The starting design is a 120-residue nanobody (VHH) directed at a DUF6702 family protein from Fulvivirga.

Target sequence: MYSLLTIFALSFFTLVASSANTYHAIYISVTEIELHHSELSTVSIKIFSDDLKAAIQNFSGKSTTEPDATFIDQNKEAVSSYINKYFQLSLNNKKVTLEYIDHTLEGDAYFINFGFRMNAPISPLSIKAEYLMELFPTQQNVVKINFENEQRFLKFDSSTDTQSVNFD

Starting design: EVQLVESGGGLVQAGGSLRLSCAASGFTISNHMTYWYRQAPGKEREWVAAISSEGNTFYADSVKGRFTISRDNSKNTVYLQMNSLKPEDTAVYYCNVQVRRFLQGNKHYWGQGTQVTVSS

Computed backbone of the complex, before any changes:
């Protein structure tokens, strides 16, 4: 009895797992930070297109177009300002300004790249990742940090304000 | 199959110029962030330049004003024009492409490198 129910449940989840609607039903964004000694470091924010549209409308107070491939180009200043307000990165207690690099739209998600330059020392690395939480109480922002041979994973939600990481 | 092939390296006297090429196959290079890195013997690999999918360019301080990164979409190729070369520019130069993936994480693909030697 339990084996048949377990197999049915796994088969059902397998059939649904490739659906973009499955990921959209979950309020998650993934950010990947690549810290480089060579002075160009990047922040890649992976965010659902409908969620970004809603956030930029709320932030700017202006109606926006459909979240298609042209949306970020038409709203570049507002997107940059929004991200810099709600995603705060500090190295050695010095706040970083993120500069827009480019974006792509892949399925129903934007992949947005920002750049910054870093100097030693970098510790502590402090992160505040609050974007979309002003709209969605269940939003979770996952941040992956790559530095040399080390990785760190942090999760931000409405109960988590700021997190810090040290690299030795 | 994803492949990156660097070419255009060689021996040049200080003050000279070289143009490196990074030819891509198996994907469209203009959809991704492309980097040039270099590694001198006994040293860590260091970033040199980058070009975004939108054509924005970025340079390490040590090469700014001397090197120019560019892309020819019709040839699926990224270039590094290196002018006013110095002996400290001697290294193996590598092309790298960052492929963005939502849940799997970003992945970097590397070429095999091309040697640049600058004699004094």
């Amino acid at each position: 009895m339990y084996s048949l129910l377990t197999i049915f449940a796994l088969s059902f989840f397998t059939l649904v797992a490739s659906s973009a609607n499955t990921y959209h039903a979950i309020y998650i964004s993934v950010t990947e930070i690549e810290l480089h000694h060579s002075e160009l470091s990047t922040v890649s924010i992976k965010i659902f297109s409908d969620d970004l549209k809603a956030a930029i409308q709320n932030f700017s107070g202006k109606s926006t177009t459909e979240p298609d491939a042209t949306f970020i180009d038409q709203n570049k200043e507002a997107v940059s300002s929004y991200i810099n307000k709600y995603f705060q990165l500090s190295l050695n207690n010095k706040k970083v300004t993120l500069e827009y690099i480019d974006h792509t739209l892949e399925g129903d998600a934007y992949f947005i790249n920002f750049g910054f330059r870093m100097n030693a020392p970098i510790s502590p690395l402090s992160i505040k990742a609050e974007y979309l939480m002003e709209l969605f109480p269940t939003q979770q922002n996952v941040v992956k940090i790559n530095f040399e041979n080390e990785q760190r994973f942090l999760k931000f939600d409405s109960s988590t304000d700021t997190q810090s990481v040290n690299f030795d | 199959e994803v492949q990156l092939v660097e070419s255009g390296g060689g021996l040049v006297q200080a003050g000279g110029s070289l143009r490196l090429s990074c030819a891509a196959s198996g994907f469209t290079i203009s959809n991704h962030m492309t980097y040039w890195y270099r590694q001198a013997p006994g040293k860590e690999r260091e970033w040199v330049a980058a070009i975004s999918s939108e054509g924005n360019t970025f340079y390490a301080d040590s090469v700014k004003g001397r090197f120019t990164i560019s892309r020819d979409n019709s040839k699926n190729t990224v270039y590094l024009q290196m002018n006013s070369l110095k002996p400290e520019d001697t290294a193996v130069y590598y092309c790298n492409v960052q492929v963005r993936r939502f849940l799997q994480g970003n992945k970097h693909y590397w070429g095999q490198g091309t040697q640049v030697t600058v004699s004094s």

Residues are numbered sequentially along each chain, not by an antibody scheme. All structures and outcomes reflect a prediction model's view of the interface, not laboratory measurement.

The binder sits mainly against the target's strands. CDR2 gathers around target Ile101 and Asp102, while CDR3 reaches target Glu32, Glu34, Lys46 and Phe111. Framework Trp47 rests on the target loop spanning Ser38 to Leu40. Each variant is made from, and compared with, the best design so far, called the working design.

## Variant 1: Ser53Arg and Arg100Phe

Ser53 in CDR2 hydrogen-bonds to target Asp102, while Arg100 in CDR3 forms a salt bridge with that aspartate and touches target Phe111. Together, the changes are predicted to improve binding, and both are kept.

The pose shifts, with Arg53 against target Asp102, Phe100 against target Asn113 and framework Tyr37 meeting target Glu39. Arg53 may take over the positive charge near the aspartate, but neither change can be credited alone.

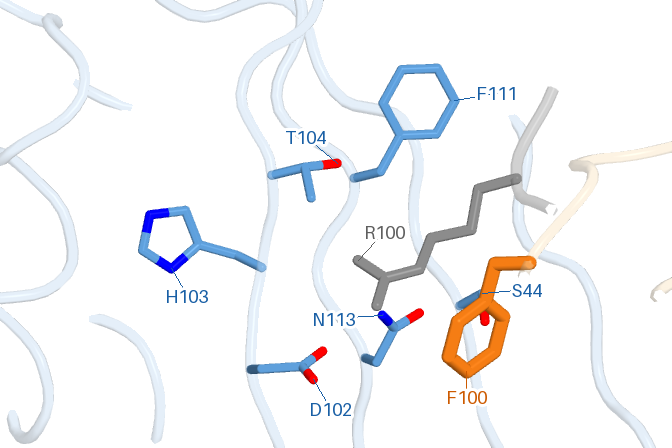
Arg100Phe, with the old side chain in gray, the new in orange and target residues, including Asp102, Phe111 and Asn113, in blue. The close-ups each come from a single predicted structure, whose polar contacts are dashed; the text counts only contacts that most of the models share.

## Variant 2: Phe102Tyr

Phe102 in CDR3 now lies against target Val30, Glu32, Ser44, Lys46 and Phe111. With tyrosine, the design ranks far worse. No reliable pose emerges, though the site may lack room for the hydroxyl or a partner for it.

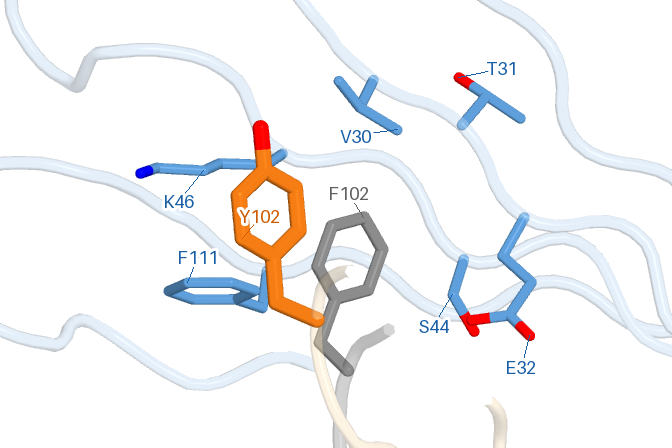
Phe102Tyr beside target Val30, Glu32, Ser44, Lys46 and Phe111.

## Variant 3: Leu103Arg

Leu103 in CDR3 touches target Val30, Glu32 and Lys144. Arginine makes a much poorer predicted binder, whose placement is uncertain. A positive charge could pair with the glutamate, but probably suits the valine and lysine badly.

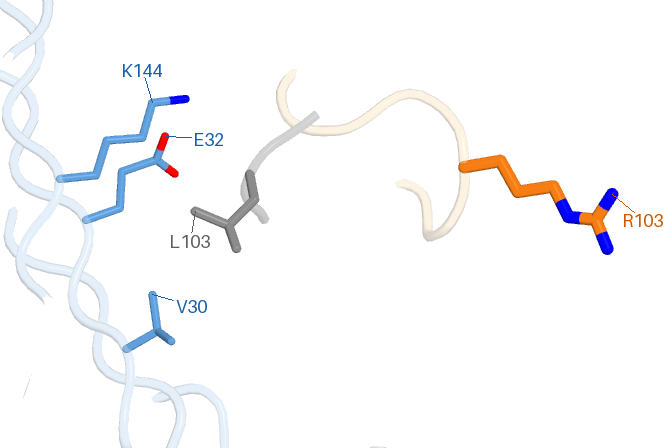
Leu103Arg, overlaid on the working design's pose, near target Val30, Glu32 and Lys144.

## Variant 4: Leu103Met

Methionine replaces the same leucine against target Val30, Glu32 and Lys144. The ranking is essentially unchanged, so leucine stays. Met103 keeps these partners and shows a backbone hydrogen bond to target Glu32, suggesting that a flexible nonpolar chain of similar size serves about equally well.

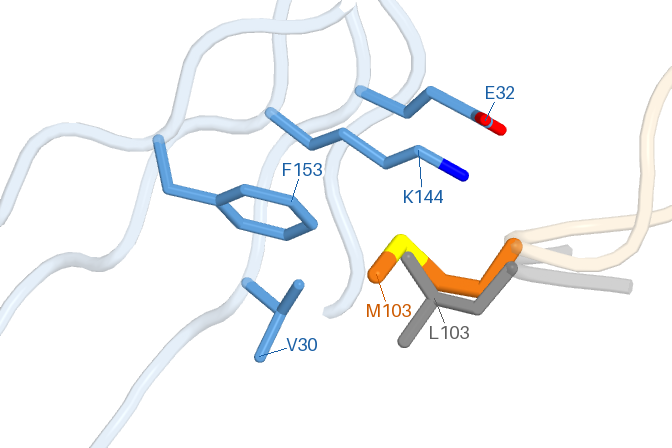
Leu103Met with target Val30, Glu32, Lys144 and Phe153.

## Variant 5: Phe102Asn

A small amide replaces the binder ring that contacts target Val30, Lys46, Phe111 and their neighbors. This variant underperforms in silico and cannot be placed with confidence. Asparagine presumably cannot reproduce the ring's broad nonpolar surface.

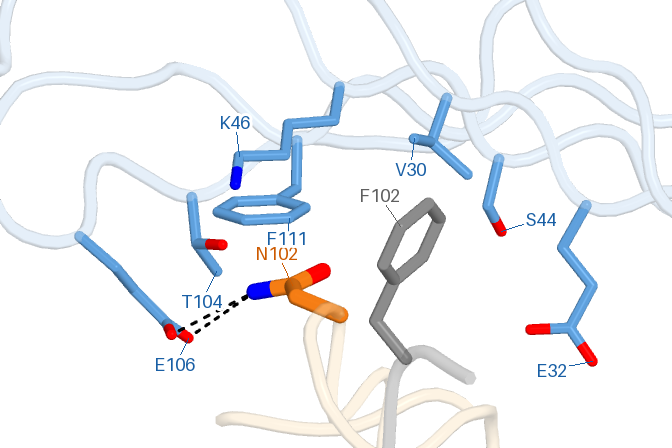
Phe102Asn among target Val30, Glu32, Ser44, Lys46 and Phe111.

## Variant 6: Phe58Ile

Phe58 in CDR2 rests on target Ile101. Isoleucine is predicted to impair binding, and leaves no dependable pose to inspect. Since the side chain remains hydrophobic, its shape, branched close to the backbone, may be the difficulty.

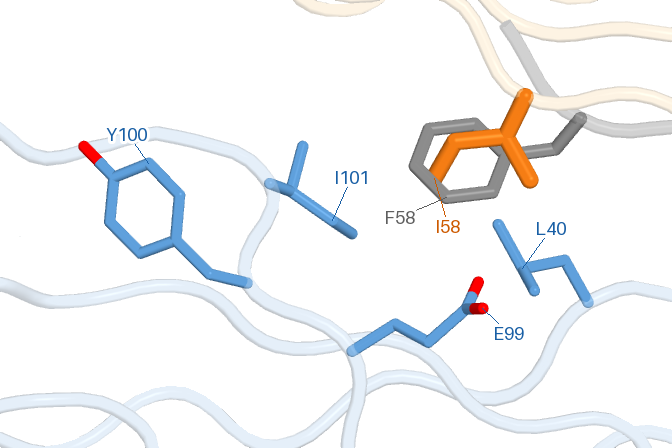
Phe58Ile near target Leu40, Glu99, Tyr100 and Ile101.

## Variant 7: Ser30Gly

Ser30 in CDR1 has no consistent contact with the target. Glycine ranks about the same and is not adopted. It likewise finds no partner, which probably explains the indifference, although binder Phe100 picks up a contact with target Thr42.

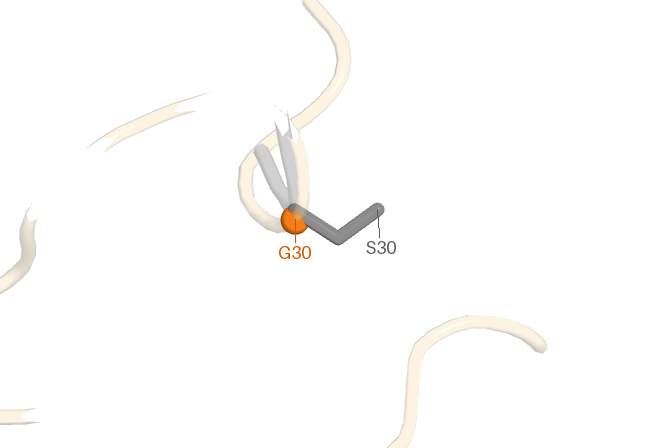
Ser30Gly, with no target residue close enough to draw.

## Variant 8: Phe58Glu and Phe102Leu

Two binder rings are replaced: Phe58, on target Ile101, and Phe102, on the patch around target Lys46 and Phe111. The variant is predicted to bind far more weakly, and its pose is unresolved. A charge beside the isoleucine or reduced CDR3 packing could be responsible; this pairing cannot separate them.

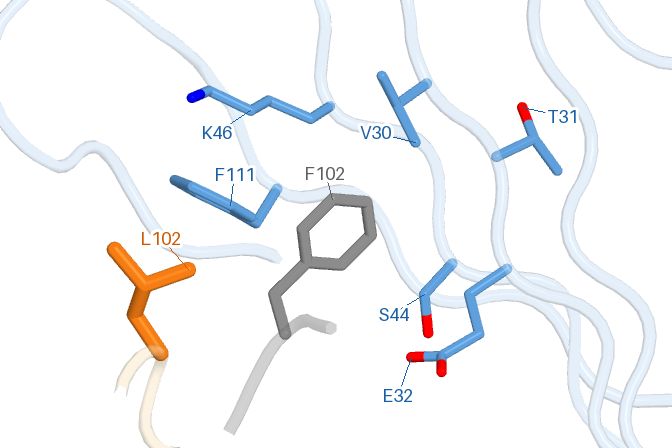
Phe102Leu, overlaid on the working design's pose, near target Val30, Lys46 and Phe111.

## Variant 9: Glu54Gln

Glu54 in CDR2 forms a salt bridge with target Lys76, hydrogen-bonds to target Tyr100 and lies near the acidic target residues Asp73 and Asp102. Glutamine outperforms it in silico and enters the working design.

Gln54 hydrogen-bonds to target Tyr100 and His103 and still touches Asp102. Relief from charge repulsion, with the amide's ability to donate hydrogen bonds, plausibly outweighs the lost salt bridge.

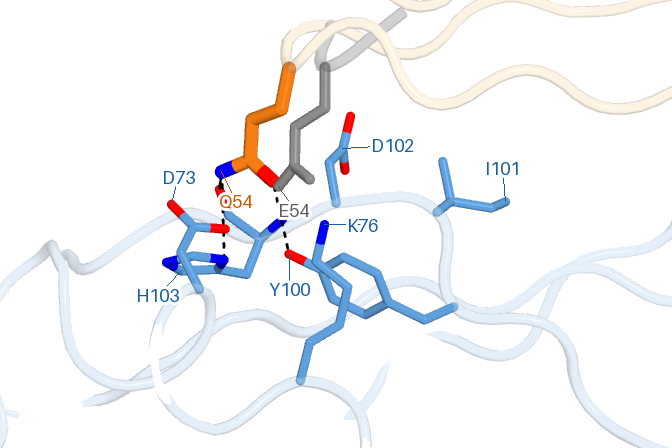
Glu54Gln with target Asp73, Lys76, Tyr100, Asp102 and His103.

## Variant 10: Leu103Phe

Binder Leu103 contacts target Val30, Glu32 and Lys144, with its backbone hydrogen-bonded to the glutamate. Phenylalanine ranks worse.

The ring also reaches target Phe153, and its backbone adds a bond to Lys144, but binder Phe102 loses target Glu32 and binder Trp47 loses target Leu40. The extra bulk may buy local contact at the expense of fit elsewhere.

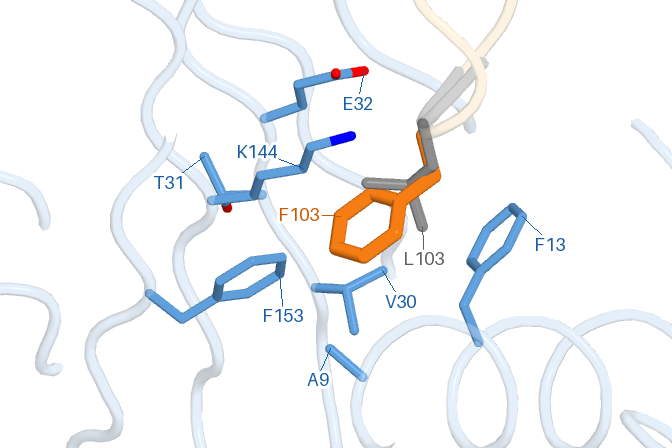
Leu103Phe beside target Val30, Glu32, Lys144 and Phe153.

## Variant 11: Ala50Gly and Phe102Tyr

Ala50 in CDR2 only grazes target Leu40, while binder Phe102 occupies its site by target Val30, Lys46 and Phe111. The pair is predicted to impair binding severely, and the binder's position is uncertain. Phe102Tyr alone was already very costly and could account for this, leaving the effect of Ala50Gly unknown.

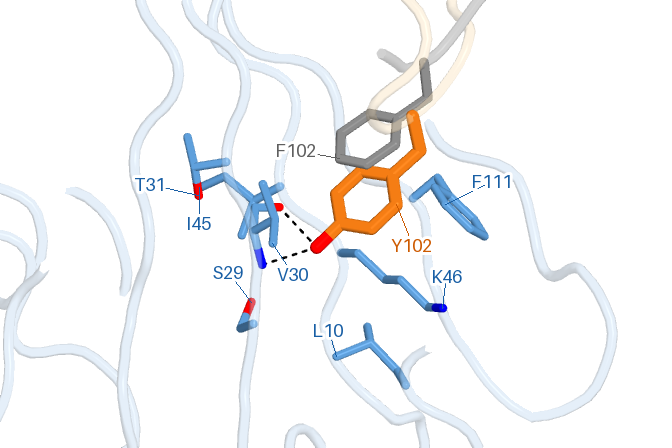
Phe102Tyr near target Val30, Ile45, Lys46 and Phe111.

## Variant 12: Tyr35Met

Tyr35 in CDR1 makes marginal contact with target Leu40 and Thr42. The methionine variant is a better predicted binder and becomes the working design. Met35 settles against target Leu40, probably because a flexible nonpolar chain conforms to it more readily than a rigid ring.

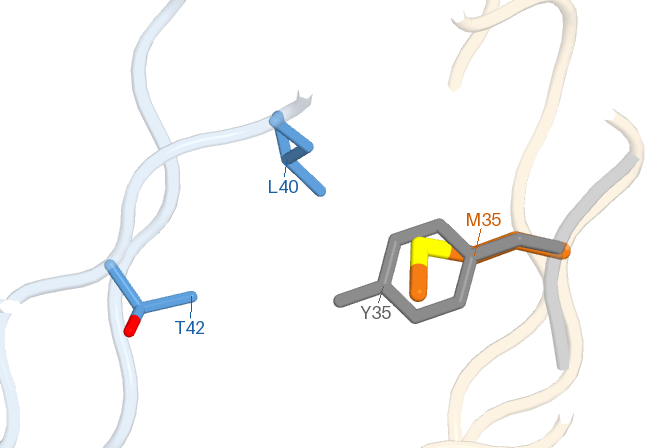
Tyr35Met with target Leu40 and Thr42.

## Variant 13: Phe58Leu

Binder Phe58 now touches target Tyr100 and Ile101. With leucine, the design is predicted to bind more tightly, and the change is carried forward.

Leu58 contacts target Glu99 and Ile101, so a ring appears unnecessary. Leucine branches farther from the backbone than isoleucine and may fit better for that reason, although the two were tested in different working designs.

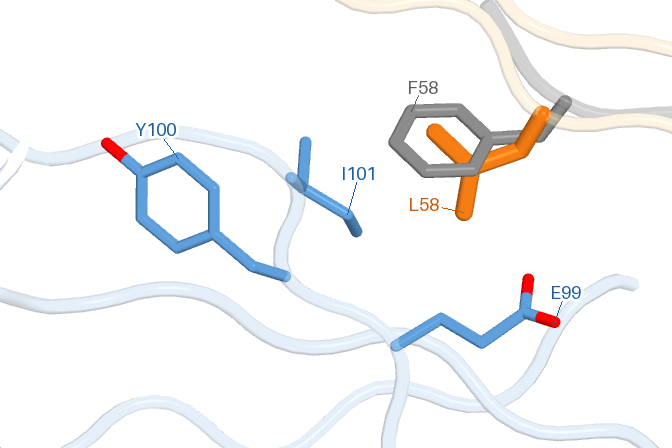
Phe58Leu beside target Glu99, Tyr100 and Ile101.

## Variant 14: Phe102Leu

Leucine, now as a single change, replaces the binder ring against target Val30, Glu32, Ser44, Lys46 and Phe111. It underperforms in silico by a wide margin.

Leu102 keeps these partners except Val30, and neighboring Leu103 loses its backbone hydrogen bond to target Lys144. The flat ring probably both spans the site and positions the loop.

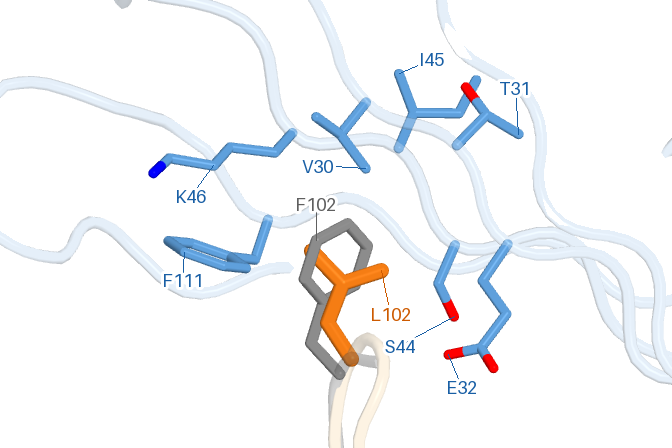
Phe102Leu among target Val30, Glu32, Ser44, Lys46 and Phe111.

## Variant 15: Asn106Lys

Asn106 in CDR3 lies against target Glu34 and hydrogen-bonds to it through the binder backbone. Lysine ranks much worse.

Lys106 touches that glutamate without forming a salt bridge and hydrogen-bonds to target Thr42. Binder Phe100 trades target Thr42 for Ser44, while binder Met35 and Tyr37 lose their contacts with target Leu40. The longer chain seems to displace its neighbors.

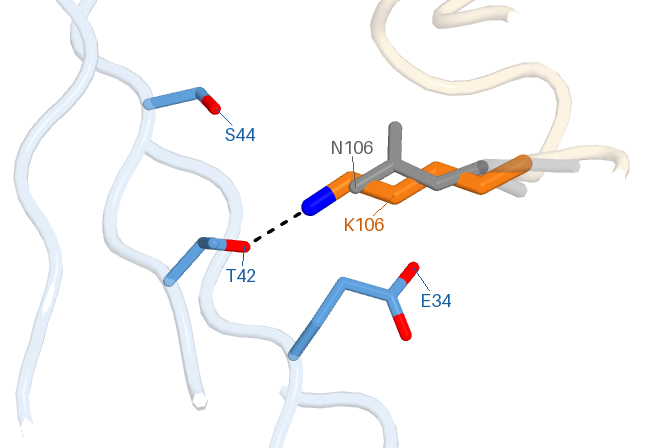
Asn106Lys with target Glu34, Thr42 and Ser44.

## Variant 16: Phe100His

Binder Phe100 sits against target Thr42 and Asn113. Histidine gives a poorer predicted binder.

His100 exchanges that packing for a hydrogen bond to target Ser44, and binder Tyr37, Arg45 and Asn106 lose hydrogen bonds to target Leu40, Ser38 and Glu34, respectively. The smaller, polar ring may seat the binder less well.

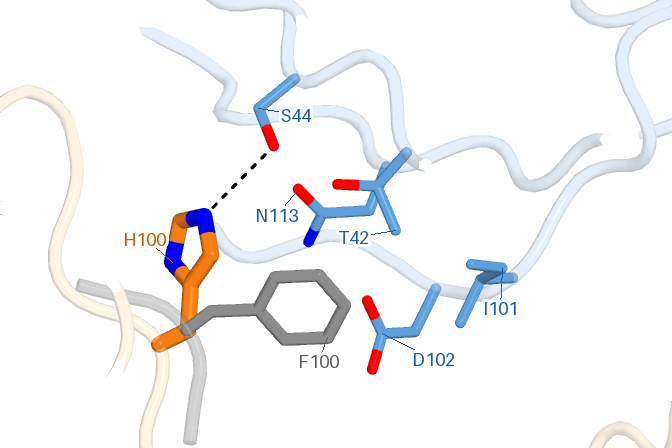
Phe100His near target Thr42, Ser44 and Asn113.

## The final design and what the target favors

The best design is variant 13, carrying Tyr35Met, Ser53Arg, Glu54Gln, Phe58Leu and Arg100Phe. It ranks far better than the start, and its interface is predicted with confidence.

Final design: EVQLVESGGGLVQAGGSLRLSCAASGFTISNHMTMWYRQAPGKEREWVAAISRQGNTLYADSVKGRFTISRDNSKNTVYLQMNSLKPEDTAVYYCNVQVFRFLQGNKHYWGQGTQVTVSS

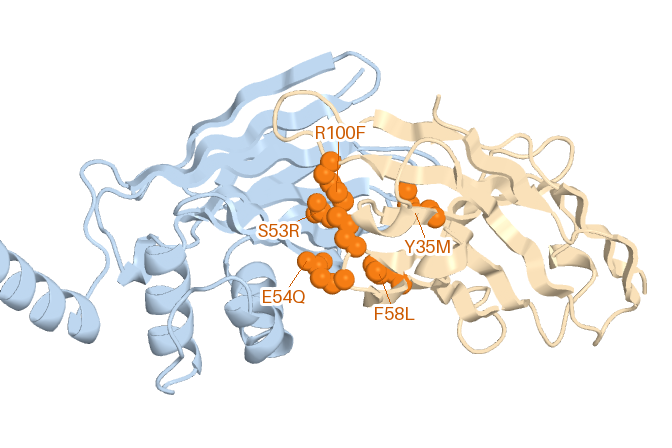
The final complex, with the target in pale blue, the binder in pale orange and side chains that differ from the start as orange spheres.

In CDR3, the predictions most clearly favor phenylalanine at 102, spanning target Val30, Lys46 and Phe111. They also favor leucine or methionine at 103, asparagine over lysine at 106 beside target Glu34, and phenylalanine over histidine at 100 against target Thr42 and Asn113.

Elsewhere, they favor nonaromatic hydrophobic side chains, with Met35 on target Leu40 and Leu58 on target Ile101, and a neutral amide at 54 near the target's aspartates. Arg53 ends in a salt bridge with target Asp102, though its benefit was never isolated from that of Phe100. Framework Tyr37, Arg45 and Trp47 hold the target's Ser38 to Leu40 loop and were not varied.

The predictions disfavor tyrosine, asparagine or leucine at binder position 102, arginine or phenylalanine at 103, and isoleucine at 58. They also caution against adding a positive charge simply because a target glutamate is near, or gaining a local contact at the cost of those around it.